Mutating a minibinder against a bacterial four helix bundle protein

The starting design is a 70-residue minibinder with three helices and no reliably predicted position on its target, a bacterial four helix bundle protein. All structures and binding outcomes here are computed, not measured.

Target: MVEGREQENANALAKADALRRRTKKFAIRIIAVFRSLPRSPDAQTLGKQLLRSGTSVAANYRAVCRARSKAEFIARLGIVVEEADETVFWLELLTETGIVRPERANDLLKEANELVAIFGASLRTSKRGTNDSIDQ

Starting design: MESEEERRRRRRERNEALYEAFTVLAAFAVEMFKRQGNEEKLRRLLRAFDDFLDGESGVEELEEFMEELR

Modelled complex:
């Protein structure tokens, strides 16, 4: 029984740590897309925006994991959501302008949207506990 | 009209997103209770999270736990 409980606790902690690894892998994939971009001024300008926002998702999520208060957690998680949503936008612009081929970006765009959903849901849930008087 | 198989898939995807979202909340709470040295609250949180993963409780119990954080 004690071992079963410890095993379950280790599994839950491993799942929490997996999202940190997932966002790091996402940042690495964003870097790879940036490195493949044409040298034209528009591609480089948009690419730098993509690079900043996409790597910031991972960096800020690491900060979320280390938050020292609920208020700090909510504030930093809000930043993660904003950066993930911004990353979706840059990926869409790069594909819709033809700078990046859709087949190169599709999986990464899907991942960015999934991260927006995950972190957005976490943010809404964390705010519900502090601001329950608003519904209906 | 959505097929039954598509409805089941959408439900499964929604449930998975909720589990991932609560992983974020659990990670935060674990670090907070570890820093406070509060082994009792840590054990209570892990039990609540396990109950949620097993389908024995809804998200409301974890939300109440989040309100206990400072």
């Amino acid at each position: 029984m004690v071992e079963g409980r410890e095993q379950e606790n280790a599994n839950a902690l491993a799942k929490a740590d997996a999202l940190r690894r997932r966002t790091k892998k996402f940042a690495i994939r964003i870097i790879a897309v940036f490195r493949s971009l044409p040298r034209s001024p528009d591609a480089q300008t948009l690419g730098k925006q993509l690079l900043r926002s996409g790597t910031s998702v991972a960096a800020n999520y690491r900060a979320v994991c280390r938050a020292r208060s609920k208020a700090e957690f909510i504030a930093r998680l809000g930043i993660v959501v904003e950066e993930a949503d911004e990353t979706v936008f840059w990926l869409e612009l790069l594909t819709e302008t033809g700078i990046v081929r859709p087949e190169r970006a599709n999986d990464l765009l899907k991942e960015a949207n999934e991260l927006v959903a995950i972190f957005g849901a976490s943010l809404r849930t964390s705010k519900r506990g502090t601001n329950d008087s608003i519904d209906q | 009209m959505e097929s039954e198989e598509e409805r089941r898939r959408r439900r499964r995807e929604r449930n998975e997103a909720l589990y991932e979202a609560f992983t974020v909340l659990a990670a935060f709470a674990v670090e907070m209770f570890k820093r406070q040295g509060n082994e009792e609250k840590l054990r209570r949180l892990l039990r609540a999270f396990d109950d949620f993963l097993d389908g024995e409780s809804g998200v409301e119990e974890l939300e109440e736990f989040m309100e206990e954080l400072r």

Each variant mutates the working design, the best binder so far, and replaces it only if predicted to bind better.

R47Q changes binder helix 2 and R70N the final loop, neither with established contacts. Is this variant better, worse or the same for binding the target?

Prediction: About the same. The binder's placement stays uncertain.

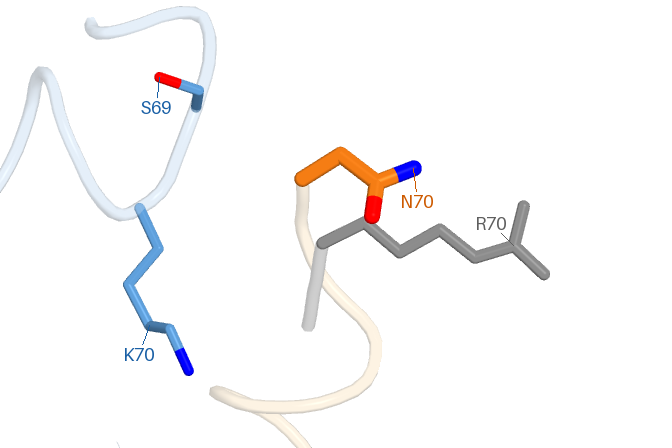
R70N near target S69 and K70, with the old side chain gray, the new one orange and target residues blue. The close-ups each come from a single predicted structure, whose polar contacts are dashed; only those that persist from model to model count as bonds in the text.

L46V in helix 2 and E67Q in helix 3 also replace residues without known partners. Does binding survive them intact?

Prediction: Yes, it is about unchanged, still with no settled pose.

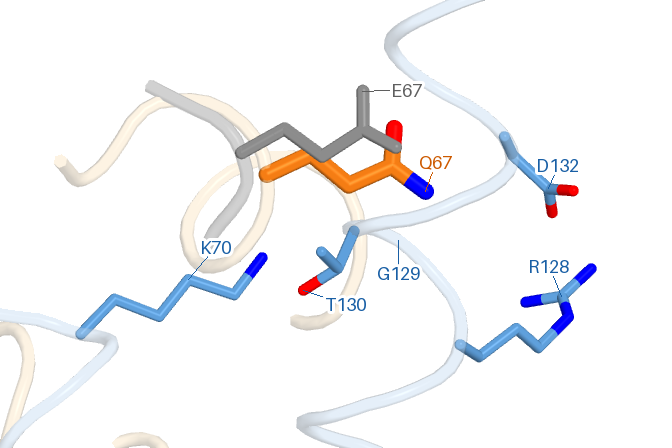
E67Q near target K70, R128 and G129.

L25E and E31S alter helix 1, whose contacts are undetermined. Do they leave binding intact?

Prediction: No, they impair it. Trading leucine for a charge may cost hydrophobic surface, but no dependable pose confirms this.

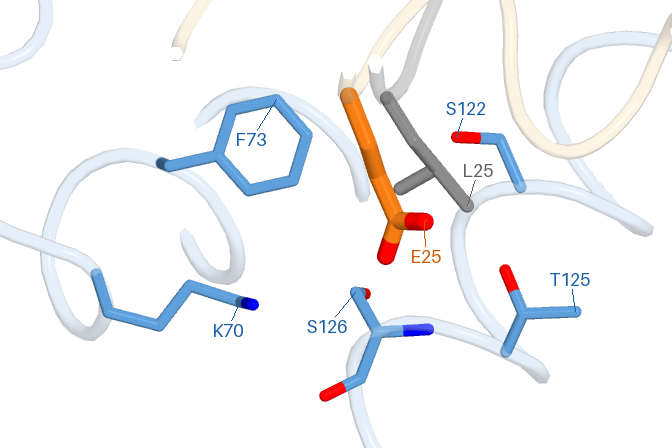
L25E near target F73, T125 and S126.

T23Y and E31Q also fall in helix 1, with no contacts to go on. Do they disrupt association with the target?

Prediction: No, association is essentially unaffected, and the pose remains unresolved.

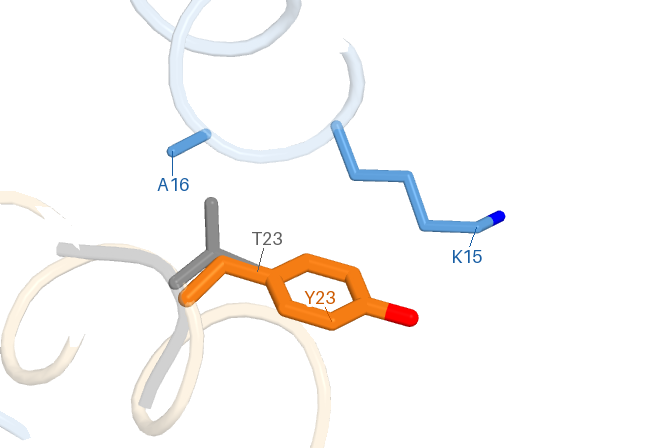
T23Y near target K15 and A16.

F28L removes a helix 1 aromatic ring with no assigned partner. Is the variant better, worse or the same?

Prediction: Worse. The ring may be useful, though no reliable contacts show why.

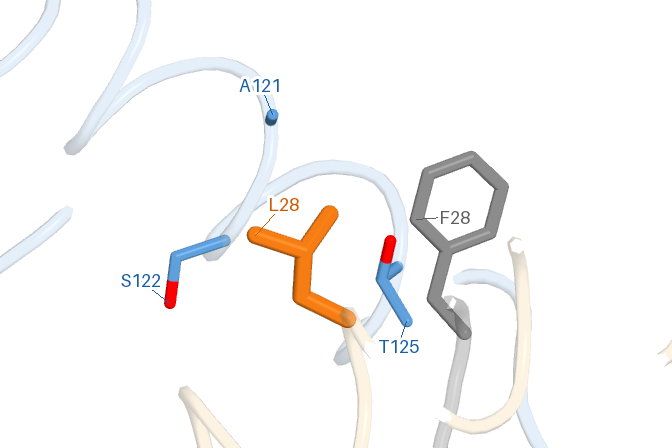
F28L near target A121, S122 and T125, with the old binder overlaid on the new pose.

F28R puts a charge at that position, while R70D reverses one in the final loop. Does binding survive intact?

Prediction: No, it weakens. Losing the ring is again a possible cause, but placement is too uncertain to tell.

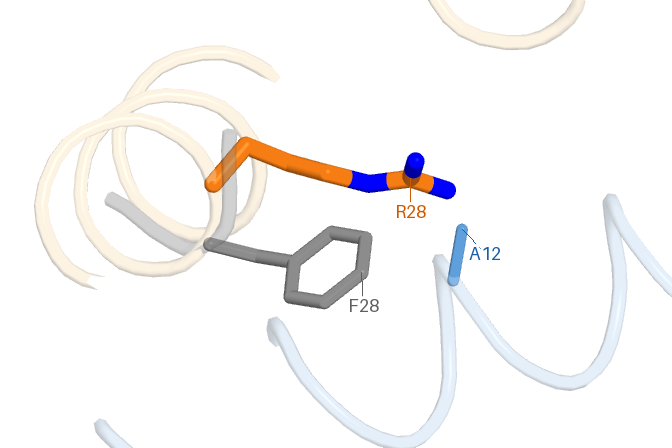
F28R near target A12, with the old binder overlaid on the new pose.

L46T replaces a helix 2 leucine of undetermined contacts with a small polar residue. Does it leave binding intact?

Prediction: Yes, and it improves it. The binder now docks in a defined way, with T46 against target E8 and hydrogen bonded to target N9. The hydroxyl probably matters, since similarly shaped valine, tried alongside E67Q, brings no gain. L46T joins the working design.

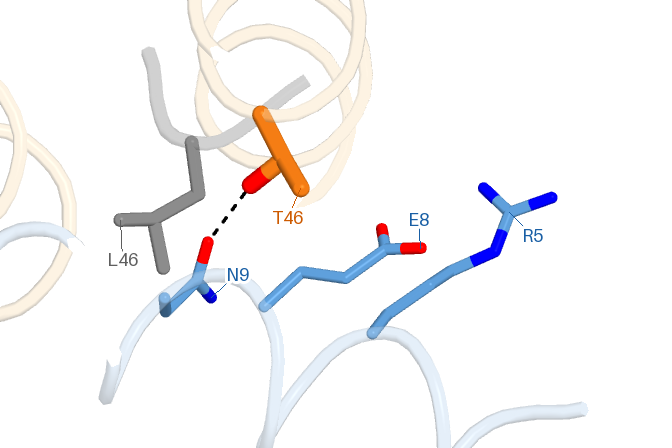
L46T near target R5, E8 and N9.

In helix 1, A17 grazes target I118, and V24 nestles among target Y61, F73, F119 and S122. Do A17G and V24T disrupt association?

Prediction: Yes, severely, and the defined pose is lost. A hydroxyl likely suits the aromatic pocket poorly, and glycine may loosen the helix.

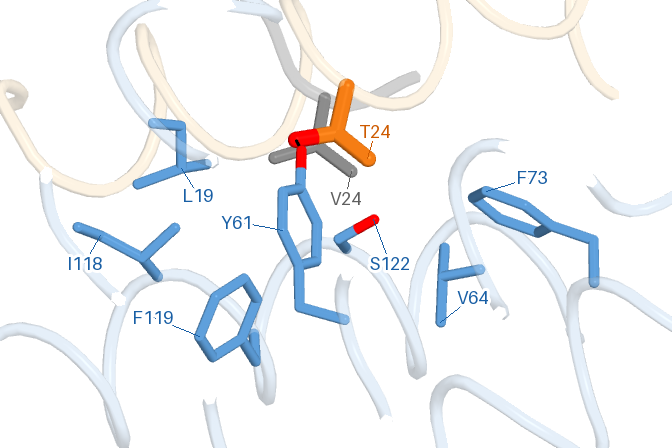
V24T near target Y61, F73, F119 and S122.

F22 in helix 1 rests on target T125, while T46 engages target E8 and N9. Is the variant with F22S and T46R better, worse or the same?

Prediction: Far worse, with no dependable placement. Serine gives up packing surface, and long arginine probably cannot reproduce threonine's close fit. Either could be responsible.

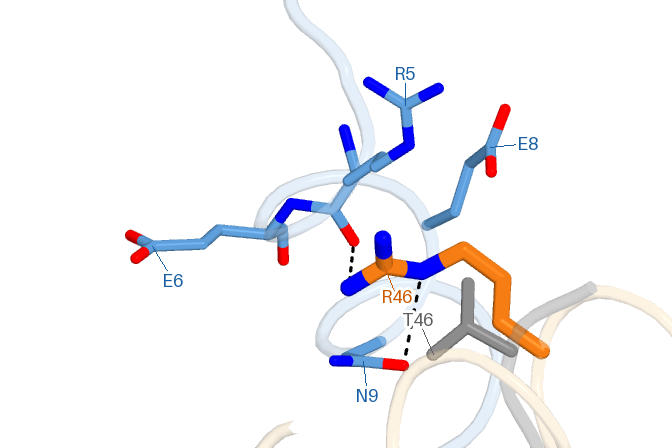
T46R near target R5, E8 and N9.

E13 in helix 1 has no consistent partner. M66 in helix 3 lies against target F73 and S126, its backbone hydrogen bonded to target K70. Does binding survive E13R and M66F intact?

Prediction: Yes, and it improves greatly. F66 keeps those contacts and adds packing against target K70, although binder E67 leaves target G129. R13 finds no steady partner, so the ring's fuller fit is the likelier, unproven, explanation. Both mutations are carried forward.

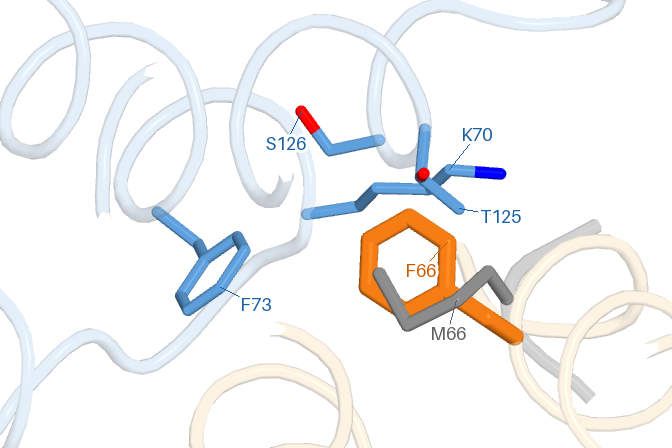
M66F near target K70, F73 and S126.

A17 in helix 1 only brushes target A117 and I118, as E67 in helix 3 does target K70 and R128. Do A17I and E67Q leave binding intact?

Prediction: Yes, and they improve it. The larger I17 sits against both hydrophobic residues, and Q67 makes a backbone hydrogen bond to target K70. Either may contribute, and both enter the working design.

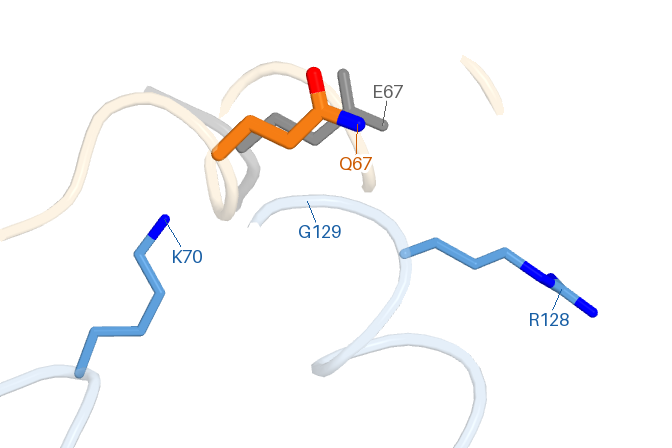
E67Q near target K70, R128 and G129.

A26 in helix 1 makes no lasting contact, and D50 in helix 2 sits near the like charge of target E8. Do A26W and D50N disrupt association?

Prediction: Yes, association is disrupted. W26 reaches target A12 and A16, and N50 hydrogen bonds to the backbone of target E8, but Q67 loses its bond to target K70. Bulky tryptophan may shift the binder, though the contacts do not clearly explain the decline.

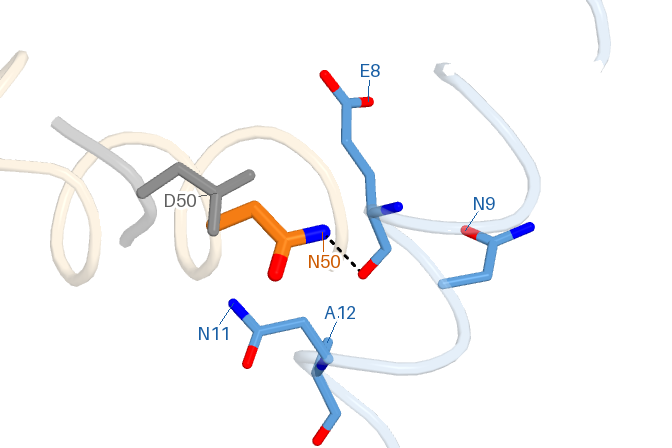
D50N near target E8, N9 and A12.

R35 in helix 1 hydrogen bonds to the backbone of target A67, near positively charged target R68. E63 in helix 3 meets target T125 and forms a salt bridge with target R128. Is the variant with R35H and E63R better, worse or the same?

Prediction: Far worse. H35 merely skims target R68, and R63 target T125 and D132. Binder L25 also loses its packing with target S126, and binder L69 its bond to target K70. Removing two polar anchors probably loosens the wider interface.

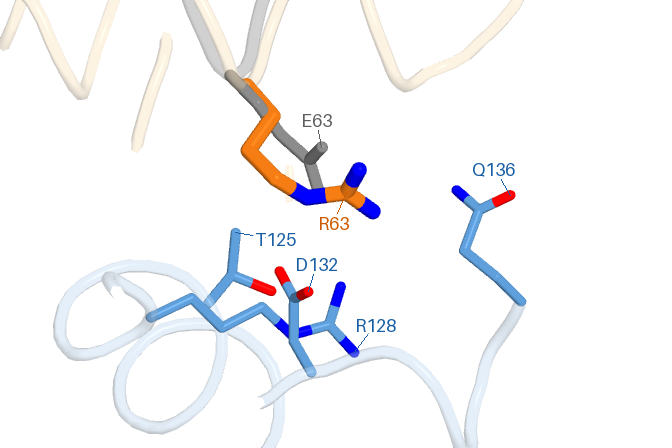
E63R near target T125, R128 and D132.

In helix 1, F28 fits against target A67, S69, K70 and F73, while K34 hardly reaches target L13. Does binding survive F28S and K34L intact?

Prediction: No, it weakens sharply, and placement becomes uncertain. Losing the ring is the likely cause, in line with F28L alone.

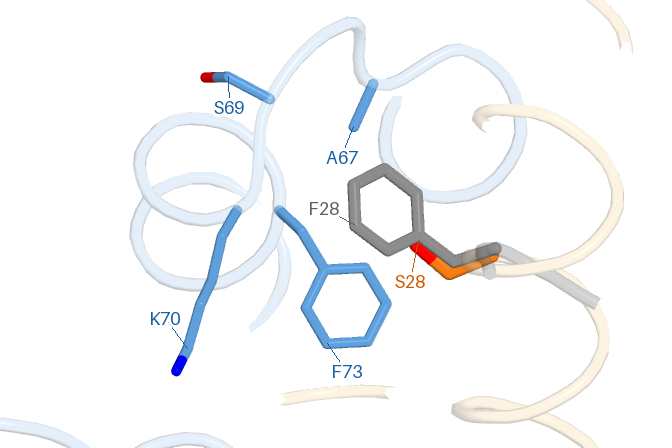
F28S near target A67, S69, K70 and F73.

Also in helix 1, F22 leans on target T125, and L25 on target F73, T125 and S126. Do F22V and L25A leave binding intact?

Prediction: No, they impair it greatly. V22 has no steady contact, and A25 only grazes target F73, S122 and S126. Binder V24 loses packing with target F119, and F66 with target K70 and F73. Binder L42, F66 and L69 gain packing with target N9, T125 and K70, respectively, suggesting that an underfilled interface rearranges without recovering.

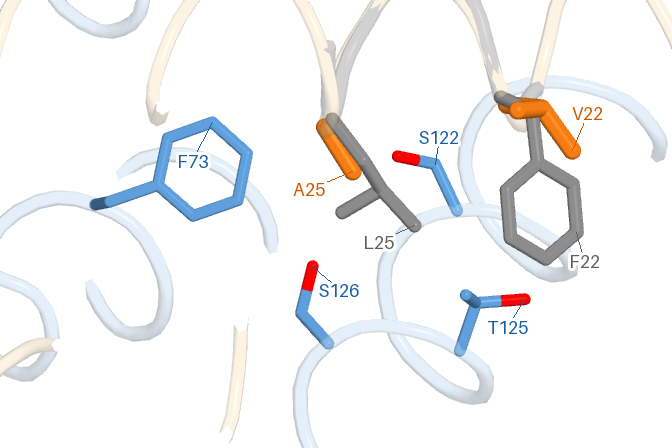
L25A and F22V near target F73, S122, T125 and S126.

F22L and F66N replace two rings, the first touching target T125 and the second target K70, F73 and S126. Do they disrupt association?

Prediction: Yes, severely, leaving no reliable pose. Small, polar asparagine probably cannot replace the ring against target F73, though F22L may share the blame.

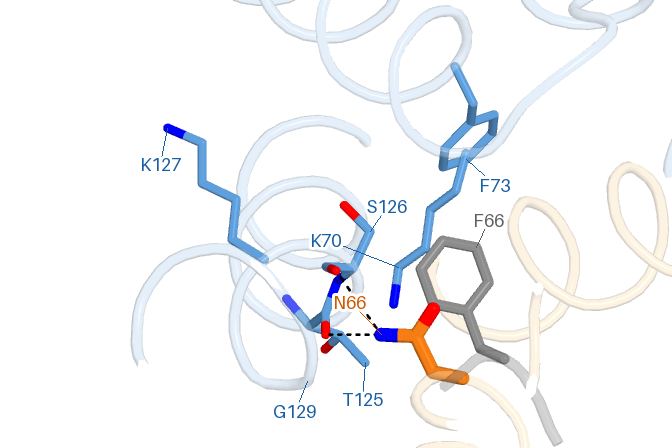
F66N near target K70, F73 and S126.

The best design overall carries E13R, A17I, L46T, M66F and E67Q. It has a confidently modelled interface and is predicted to bind far better than the start.

Final design: MESEEERRRRRRRRNEILYEAFTVLAAFAVEMFKRQGNEEKLRRLTRAFDDFLDGESGVEELEEFFQELR

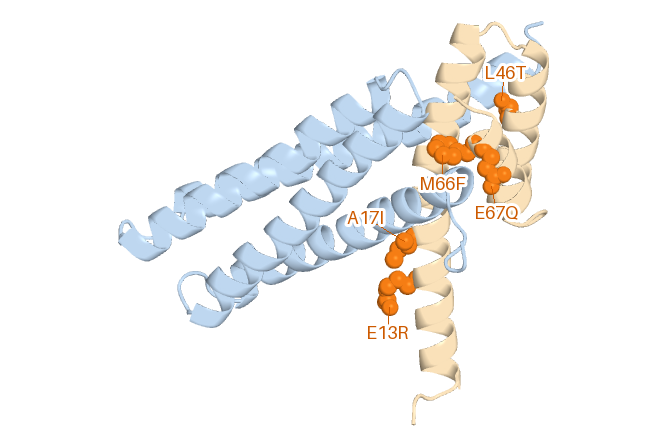
The final complex, with the target pale blue, the binder pale orange and the mutated side chains as orange spheres.

The predictions favor a hydrophobic face on binder helix 1: nonpolar V24 in the pocket of target Y61, F73 and F119, aromatic F28 between target F73 and the adjoining loop, bulky F22 and L25 around target T125, and I17 against target A117 and I118. From helix 3, aromatic F66 extends this cluster over target K70 and F73.

Around that core, they favor specific polar partners: small, hydroxyl-bearing T46 for target N9, acidic E63 for target R128, R35 for the backbone of target A67, and the binder's C-terminal backbone for target K70. They disfavor smaller or polar core residues, arginine at binder position 46 or 63, and A26W paired with D50N despite its added contacts. Only L46T and F28L are tested alone, so the other preferences are inferred from paired mutations and modelled contacts.